Interviewer: What surface of the target does this binder cover?

Designer: The target is an EssD-like domain-containing protein of the type VII secretion system, from Virgibacillus. The binder covers an exposed strand near the end of its chain. That strand offers a mix: glutamates, a pair of arginines, and a methionine and a phenylalanine that give nonpolar side chains something to rest on. The binder answers with one helix and one strand, and its strand pairs with the target's, backbone to backbone. Structures and effects alike come from computation on the modelled interface; nothing here has been measured in a laboratory.

Interviewer: Here are the two chains we start from, and the starting binder serves as the first parent.
Target sequence: MSKNGSLKQNVKYRAGEYEYLYETDNMGRLKEFNAENLRLTERENRLPHKSNTPGKKAGDHAGHLAGDRFGGSPELDNLVSQSSSVNLSKYKKLENQWAKAIEKGKDVSVNVKVIYEGNSLRPSSFDIEYEIDGRMRFTSIKN
Starting binder sequence: EKRKLKKVIITIEDEDGKKLTLTLRPTKAAEVSREAIKRLAKAFRALFKKAPGNPIKDFDFRPIYEEE

Interviewer: The first variant carries Arg3 to Lys, Lys38 to Arg and Arg45 to Lys. In what direction, if any, would these edits be predicted to move binding to the target?

Designer: In the parent, Arg3 sits in a loop with no steady target contact. On the helix, Lys38 forms a salt bridge with the target's Glu131, and Arg45 forms one with Glu129 while resting against Phe138. The predicted direction is none; binding stays put, and so does the parent. Arg38 and Lys45 keep those salt bridges, and Lys45 still lies on Phe138. The likely reason is that every edit swaps one positive charge for another.

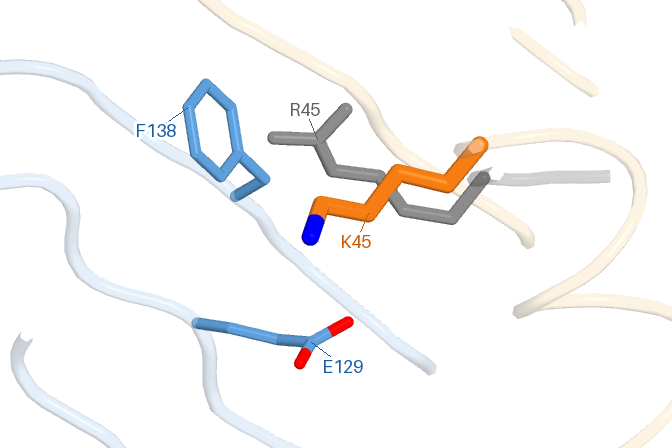
Close-up of the binder's Arg45 to Lys, with the old side chain in gray, the new one in orange and the target's Glu129 and Phe138 in blue. The close-ups each come from a single predicted structure, whose polar contacts are dashed; the discussion ignores those that don't recur across predictions.

Interviewer: Next come Ala41 to Phe, Phe44 to Gln and Asp58 to Thr, together. Does this variant show enhanced predicted affinity over the parent?

Designer: Ala41, on the helix, touches the target's Met136. Phe44, also on the helix, has no steady target contact. Asp58, on the binding strand, hydrogen-bonds to Thr139. The answer is no: predicted affinity is greatly diminished, and the parent is kept. The model gives no reliable placement for the altered complex, so there are no new contacts to read. The three edits arrive together, and nothing here says which one does the harm.

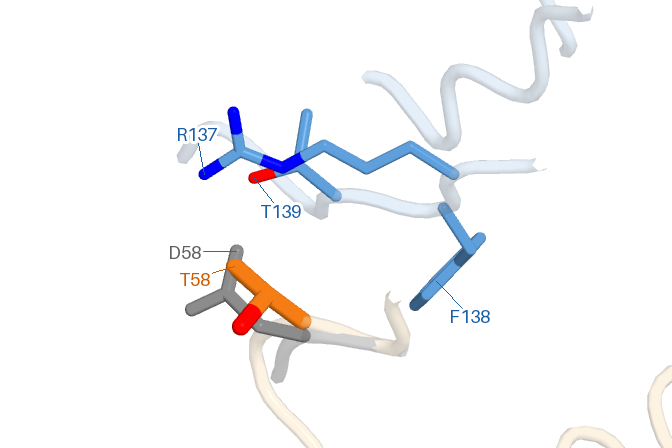
Close-up of the binder's Asp58 to Thr, with the target's Arg137, Phe138 and Thr139.

Interviewer: Arg34 to His, Lys38 to Glu, Ala41 to Leu and Asp58 to Ser: what's the predicted verdict on that set?

Designer: Arg34, at the start of the helix, forms salt bridges with the target's Asp107 and Asp133. Lys38 pairs with Glu131, Ala41 touches Met136 and Asp58 hydrogen-bonds to Thr139. The verdict is unfavourable, with far weaker predicted binding, so the parent stands. Again the modelled pose is too uncertain to interpret. One plausible contributor is Glu38, which would bring a negative charge towards the target's own Glu131, but the other edits can't be cleared.

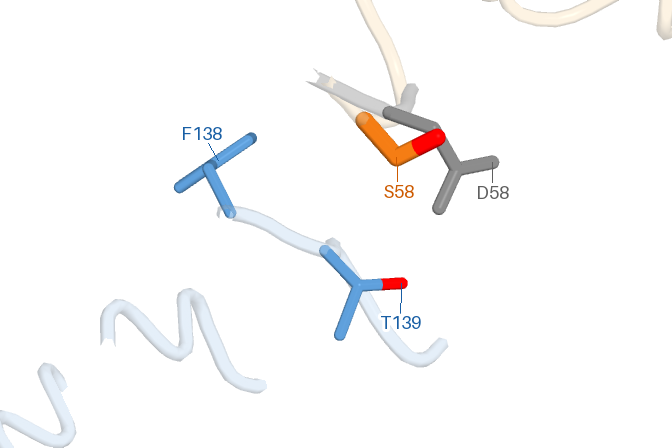
Close-up of the binder's Asp58 to Ser, with the target's Phe138 and Thr139.

Interviewer: What do Arg45 to Val, Lys57 to Arg, Asp60 to Gly and Phe61 to Met do to the binder's predicted affinity for the target?

Designer: Arg45 holds Glu129 and Phe138. The other three are on the strand: Lys57 pairs its backbone with that of Ser140, Asp60 forms salt bridges with the target's Arg135 and Arg137, and Phe61 pairs its backbone with that of Met136. Together the edits lower predicted affinity, and the parent is unchanged. Val45 keeps Phe138 but not Glu129. The backbone pairing at 57 and 61 survives, while Gly60 makes only slight contact with Met136 and Arg137. Losing the aspartate's charge opposite two arginines is a likely part of the cost, though no single edit is isolated.

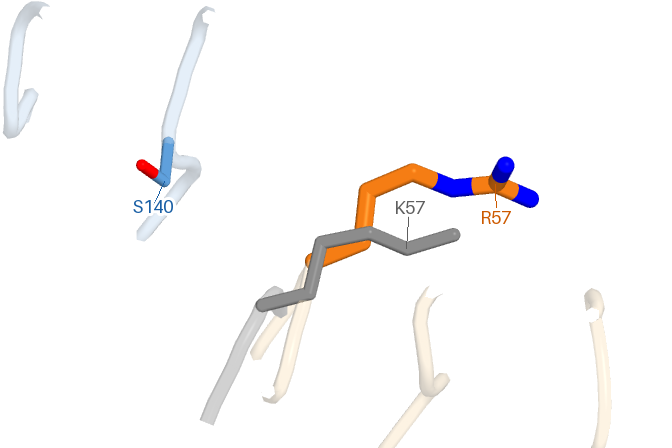
Close-up of the binder's Lys57 to Arg, with the target's Ser140.

Interviewer: Now Ile56 to Phe, Phe59 to Met, Asp60 to Gly and Pro63 to Tyr. Relative to the parent, would they be expected to raise or lower binding?

Designer: Ile56, in the loop before the strand, only grazes the target's Phe138. Phe59 lies against Phe138 and pairs with its backbone, Asp60 bridges to Arg135 and Arg137, and Pro63 sits against Gly134 and Arg135. Lower it, most likely, and by a wide margin. The parent carries on. No dependable pose emerges, so the new contacts are unknown. Gly60 again removes the charge that faces the arginines, which may contribute, but three other edits share the result.

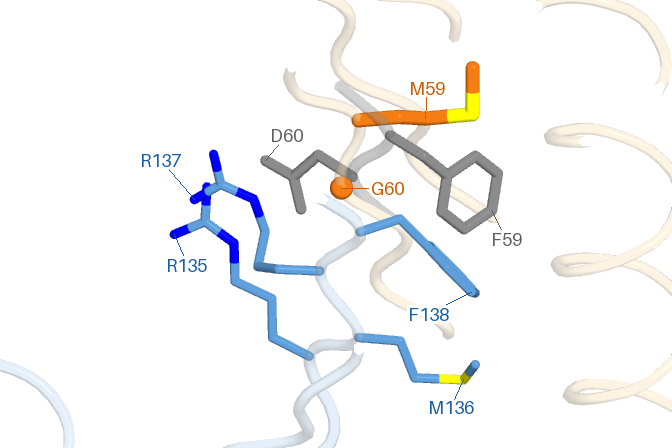
Close-up of the binder's Phe59 to Met and Asp60 to Gly, with the target's Arg135, Met136, Arg137 and Phe138.

Interviewer: Characterise the predicted effect on binding of Arg3 to Gln, Lys38 to Gln, Asp58 to Asn and Phe61 to Tyr.

Designer: Arg3 has no steady target contact. Lys38 has its salt bridge with Glu131, Asp58 its hydrogen bond to Thr139, and Phe61 its backbone pairing with Met136. The effect is unfavourable: predicted binding suffers, and the parent is retained. Yet the contacts look much alike. Asn58 still hydrogen-bonds to Thr139, Tyr61 keeps the backbone pairing, and Gln38 has a hydrogen bond to Glu131 in place of the salt bridge. That lost charge is the clearest difference, and perhaps part of the reason.

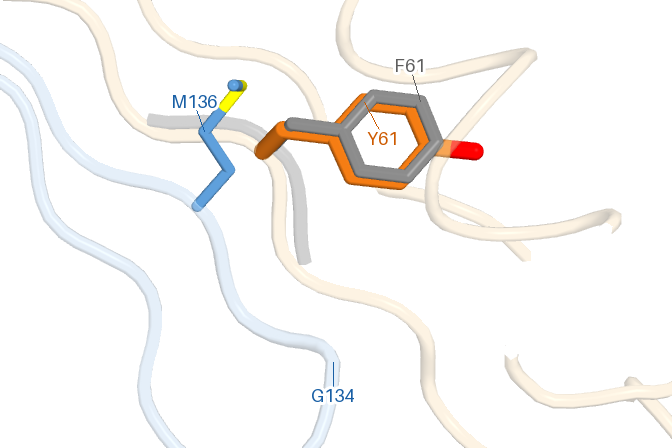
Close-up of the binder's Phe61 to Tyr, with the target's Gly134 and Met136.

Interviewer: Take Arg45 to Ala, Lys57 to Phe, Asp58 to Glu and Phe59 to Leu. In what direction, if any, are they predicted to move binding?

Designer: Arg45 grips Glu129 and Phe138, Lys57 pairs with the backbone of Ser140, Asp58 hydrogen-bonds to Thr139, and Phe59 both lies on Phe138 and pairs with its backbone. No clear direction: predicted binding stays about where it is, and the parent does too. Ala45 still touches Phe138, Phe57 has a backbone hydrogen bond to Thr139, and Glu58 rests against Thr139. Leu59 keeps both of its predecessor's contacts, probably because leucine is also nonpolar. Elsewhere, the binder's Lys42 gains a salt bridge with Glu129 while Arg34 loses the one with Asp107.

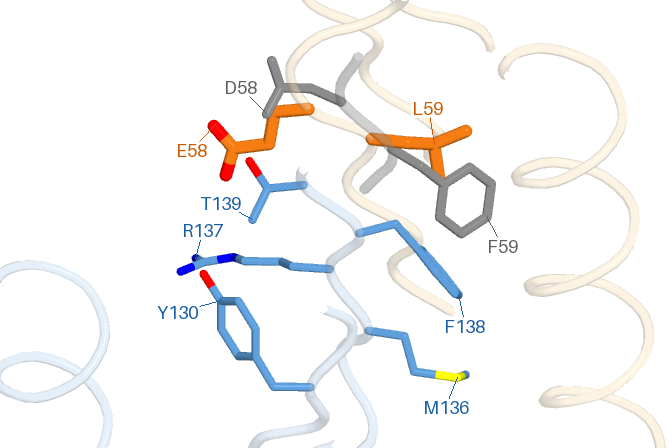
Close-up of the binder's Phe59 to Leu and Asp58 to Glu, with the target's Tyr130, Met136, Arg137, Phe138 and Thr139.

Interviewer: Does the variant with Arg34 to Gln, Arg45 to Ile and Ile56 to Val show enhanced predicted affinity over the parent?

Designer: Arg34 bridges to the target's Asp107 and Asp133, Arg45 to Glu129 with Phe138 alongside, and Ile56 just reaches Phe138. No, predicted affinity is comparable, and the parent remains. Gln34 has no steady target contact and Ile45 has only light ones, while Val56 settles against Phe138. The binder's Lys42 and Lys49 pick up salt bridges with Glu129 and Asp127. Those new charge pairs may offset the ones given up.

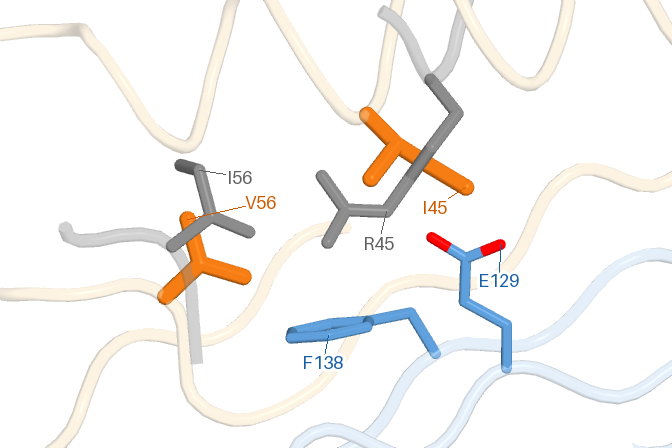
Close-up of the binder's Arg45 to Ile and Ile56 to Val, with the target's Glu129 and Phe138.

Interviewer: Ala41 to Phe and Asp58 to Thr come back, this time with Arg45 to Lys. What's the predicted verdict?

Designer: In the parent, Ala41 touches only Met136, Arg45 holds Glu129 and Phe138, and Asp58 hydrogen-bonds to Thr139. The verdict is favourable: predicted binding improves, and all three edits carry forward into a new parent. Phe41 now spreads over Glu129, Met136 and Arg137, Lys45 keeps the old contacts, and Thr58 rests against Thr139. A large aromatic side chain covering more of the surface than alanine is a reasonable explanation. The earlier variant with Phe41 and Thr58 also had Gln44, which makes the loss of Phe44 the prime suspect there. Since Phe44 doesn't touch the target, its role may lie inside the binder.

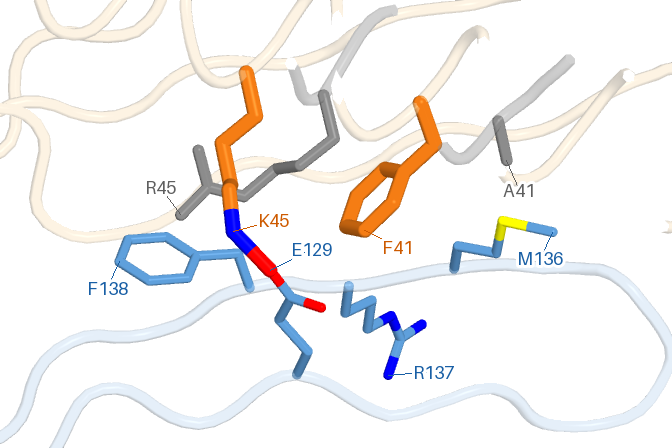
Close-up of the binder's Ala41 to Phe and Arg45 to Lys, with the target's Glu129, Met136, Arg137 and Phe138.

Interviewer: On that new parent, what do Glu15 to Leu, Lys38 to Glu and Arg62 to Ile do to predicted affinity?

Designer: Glu15, in a loop, forms a salt bridge with the target's Lys142. Lys38 now rests against Met136. Arg62, on the strand, lies along Arg135 despite their like charges. The set lowers predicted affinity, so the parent keeps its place. Leu15 has no steady target contact, Glu38 only brushes Met136, and Ile62 still lies on Arg135. The binder's Asp60 also loses its salt bridge with Arg135. The likeliest cost is in lost charge pairing, though the edits aren't separated.

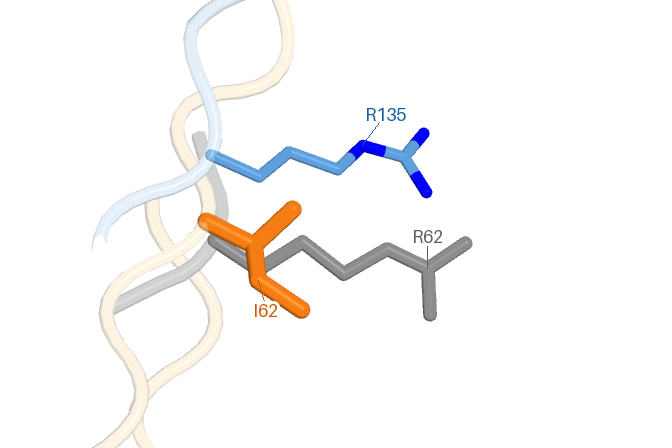
Close-up of the binder's Arg62 to Ile, with the target's Arg135.

Interviewer: A single edit now: Lys42 to Arg. Would it be expected to raise or lower binding relative to the parent?

Designer: Lys42 is on the helix, in a salt bridge with the target's Glu129. Neither; predicted binding is most likely unchanged, and the parent keeps its lysine. Arg42 forms the same salt bridge, which fits an exchange of one positive charge for another.

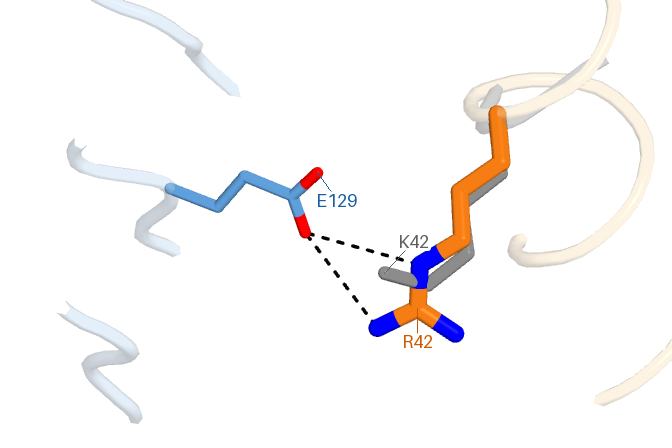
Close-up of the binder's Lys42 to Arg, with the target's Glu129.

Interviewer: Characterise the predicted effect of Ile37 to Ala on binding.

Designer: Ile37, on the helix, rests against the target's Met136. The effect is favourable: predicted binding improves, and Ala37 enters the parent. This edit is alone, so the gain belongs to it. The contacts don't explain it, though. Ala37 barely reaches Met136, and the binder's Lys49 loses a salt bridge with Asp127.

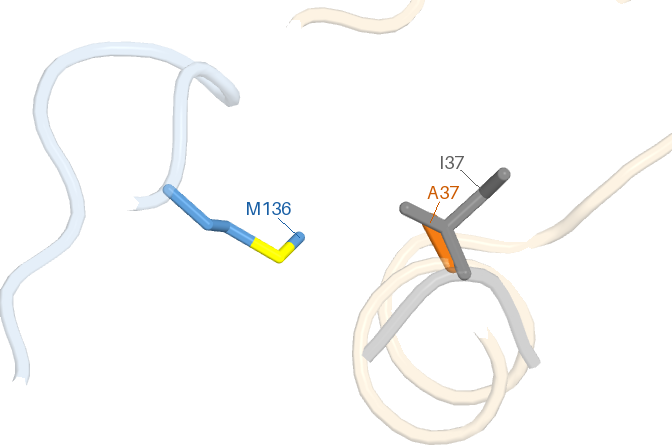
Close-up of the binder's Ile37 to Ala, with the target's Met136.

Interviewer: In what direction, if any, would Phe41 to Asp, Ile56 to Met and Phe59 to Leu be predicted to move binding?

Designer: Phe41 covers Glu129, Met136 and Arg137, Ile56 skims Phe138, and Phe59 lies on Phe138 with its backbone paired. Downward, and steeply. The parent holds. The model has no trustworthy pose to show. Asp41 is the likely main fault, since it puts a charge where a nonpolar ring covered Met136, close to the negative Glu129. Leu59 did no visible harm in an earlier mixed variant, but that isn't proof here.

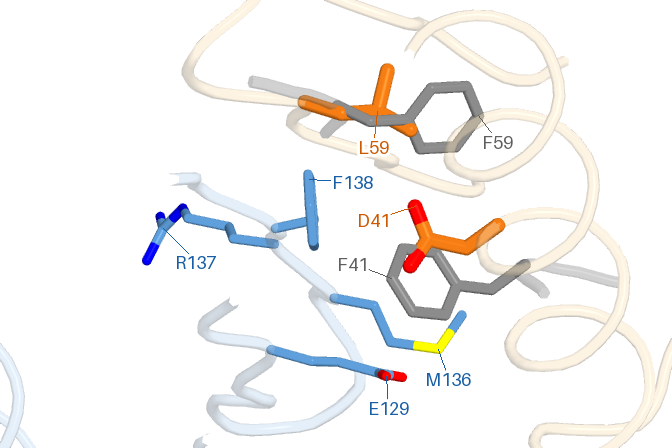
Close-up of the binder's Phe41 to Asp and Phe59 to Leu, with the target's Glu129, Met136, Arg137 and Phe138.

Interviewer: Lys42 to Arg returns, now with Ala37 in the parent. Does this variant show enhanced predicted affinity?

Designer: Lys42 is still in its salt bridge with Glu129. No, predicted affinity is comparable, and lysine stays in the parent. Arg42 makes the same bridge, so the positive charge again seems to matter more than which residue carries it.

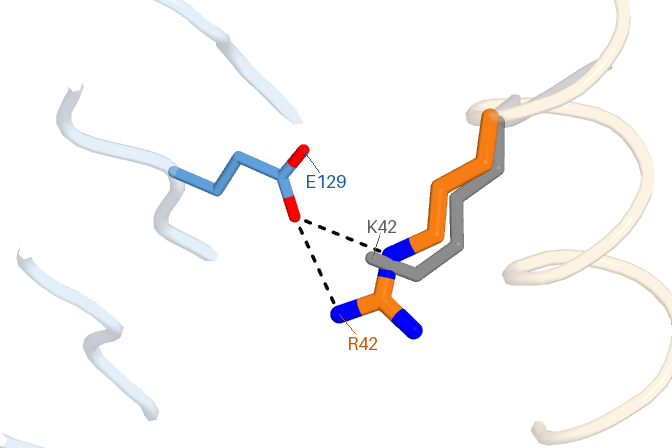
Close-up of the binder's Lys42 to Arg in the newer parent, with the target's Glu129.

Interviewer: What's the predicted verdict on Ser33 to Asp, Phe44 to Tyr, Lys45 to Met and Arg62 to Leu?

Designer: Ser33, in the loop before the helix, and Phe44 have no steady target contact. Lys45 bridges to Glu129 and lies on Phe138, and Arg62 lies along the like-charged Arg135. Favourable: predicted binding improves, and all four edits join the parent. Asp33 and Tyr44 still don't touch the target steadily. Met45 gives up Glu129 but keeps Phe138, and Leu62 stays against Arg135. The binder's Arg34 gains a salt bridge with Glu36, and Lys49 now reaches Phe138. Relief of the charge clash at 62 may help, but the credit can't be divided.

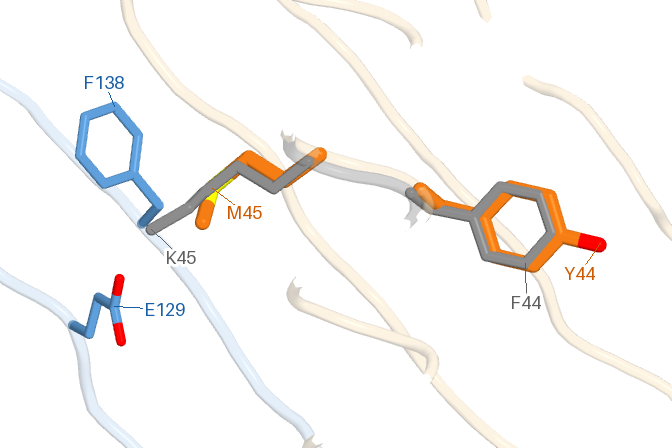
Close-up of the binder's Lys45 to Met and Phe44 to Tyr, with the target's Glu129 and Phe138.

Interviewer: What does Glu31 to Lys do to the binder's predicted affinity for the target?

Designer: Glu31 is in a loop, without steady target contact. Nothing meaningful; predicted affinity holds steady, and the parent keeps glutamate. Lys31 doesn't reach the target either, which fits the flat result, although the binder's Lys42 now also lies against Glu129.

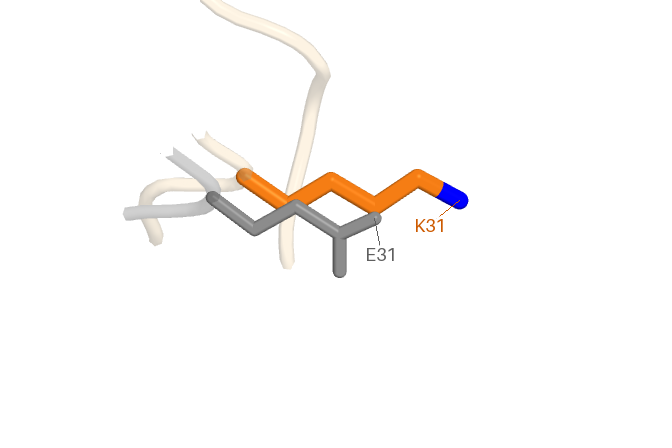
Close-up of the binder's Glu31 to Lys, where no target residue is close enough to be drawn.

Interviewer: Consider Ala37 to Leu, Phe59 to Tyr and Phe61 to Tyr. Would they be expected to raise or lower binding?

Designer: Ala37 barely reaches Met136. Phe59 lies on Phe138 and Phe61 on Met136, each with its backbone paired to the same residue. Lower it, most likely, and by a large amount, so the parent is untouched. Oddly, Tyr59 gains a hydrogen bond to Glu129 and wider contact, and Tyr61 keeps what Phe61 had. Leu37 has no steady contact, and salt bridges from the binder's Glu15 to Lys142 and Arg34 to Glu36 disappear. Those losses may matter, but the contacts don't really account for so large a drop.

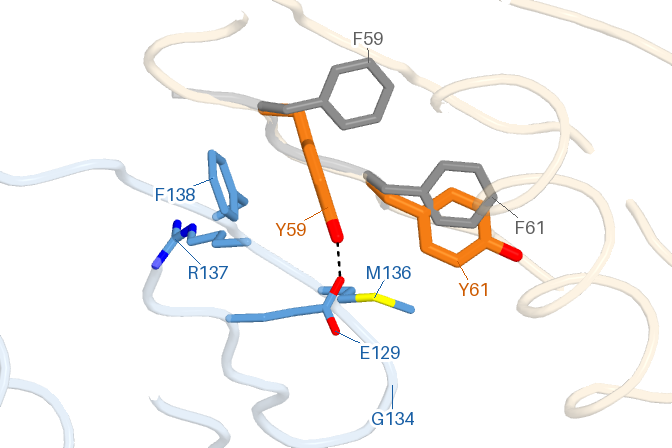
Close-up of the binder's Phe59 to Tyr and Phe61 to Tyr, with the target's Glu129, Gly134, Met136, Arg137 and Phe138.

Interviewer: Characterise the predicted effect of Phe61 to Asn, on its own.

Designer: Phe61 rests on the target's Met136 and pairs with its backbone. The effect is strongly unfavourable: predicted binding suffers badly, and the parent keeps Phe61. There's no reliable pose to inspect, but this time one edit bears the whole loss. Asparagine is small and polar, a poor replacement for an aromatic ring against methionine.

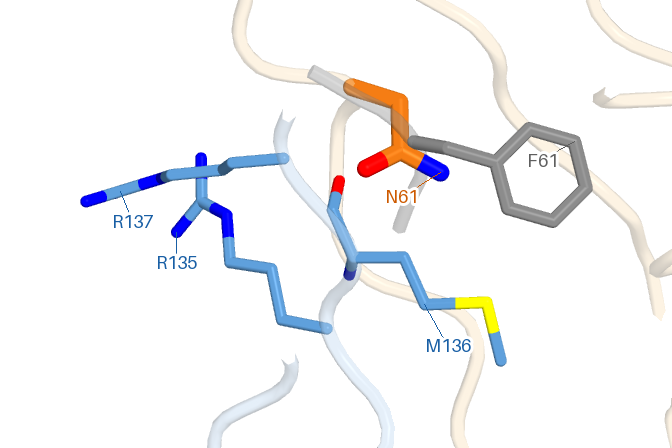
Close-up of the binder's Phe61 to Asn, laid onto the earlier design's pose, with the target's Arg135, Met136 and Arg137.

Interviewer: And Leu62 to Tyr: in what direction, if any, is it predicted to move binding?

Designer: Leu62 lies against the target's Arg135. No direction; predicted binding stays put, and leucine remains in the parent. Tyr62 lies against Arg135 too, so either uncharged side chain seems to serve.

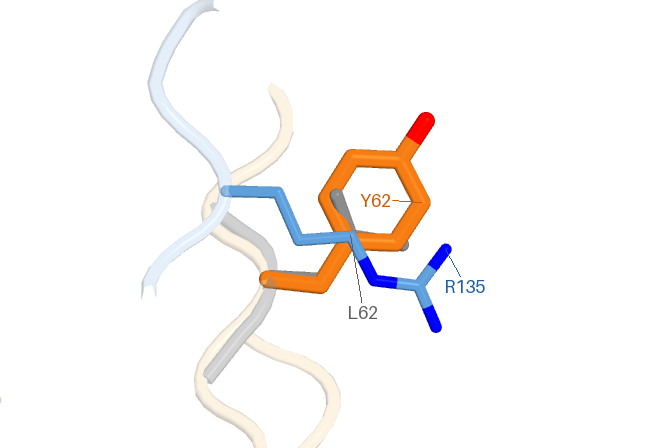
Close-up of the binder's Leu62 to Tyr, with the target's Arg135.

Interviewer: Which design is the overall best, then?

Designer: The parent that holds Ala37, Phe41 and Thr58, along with Asp33, Tyr44, Met45 and Leu62. Its predicted binding is far better than the starting design's.
Final binder sequence: EKRKLKKVIITIEDEDGKKLTLTLRPTKAAEVDREAAKRLFKAYMALFKKAPGNPIKTFDFLPIYEEE

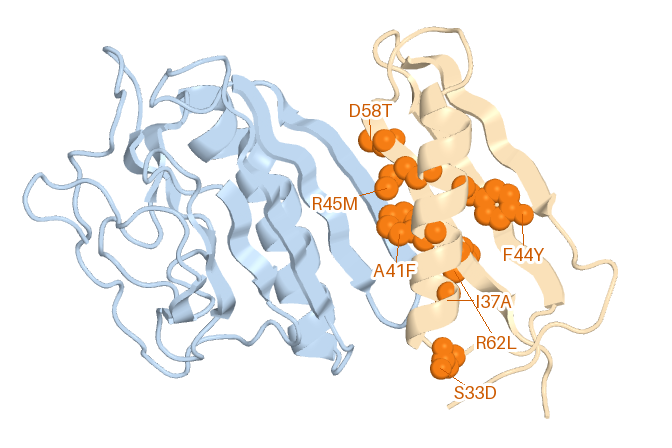
The whole final complex, with the target in pale blue, the binder in pale orange and the side chains that differ from the start as orange spheres.

Interviewer: What does this target want from a binder?

Designer: The predictions favor a strand that pairs with the target's, from Ser140 back to Met136, with nonpolar side chains at 59 and 61. Phe61 is the firmest lesson: asparagine alone is very costly, and the variants with methionine or tyrosine there also do worse, though in company. At 59, leucine appears in one neutral variant, so phenylalanine is less strictly required. Asp60 suits the target's Arg135 and Arg137, and both variants with glycine there lose ground.

On the helix, the predictions favor a broad aromatic at 41 over Met136, and not a charge. Position 42 wants a positive charge facing Glu129, with lysine and arginine equivalent. Position 38 also seems to prefer one: arginine is tolerated in a mixed variant, while glutamine and glutamate appear only in weaker ones. Position 45 is more forgiving beside Phe138, and Met45 belongs to the best design. Alanine at 37 helps for reasons the contacts don't show.

At 62, uncharged leucine or tyrosine looks suitable beside Arg135; isoleucine appears only in a weaker mixed variant, so it remains unresolved. Position 44 is a reminder to look beyond the interface: phenylalanine and tyrosine both occur in good designs, and glutamine is suspect. Above all, the predictions advise against placing negative charge near Glu129 and Glu131, or a polar residue where Phe61 meets Met136.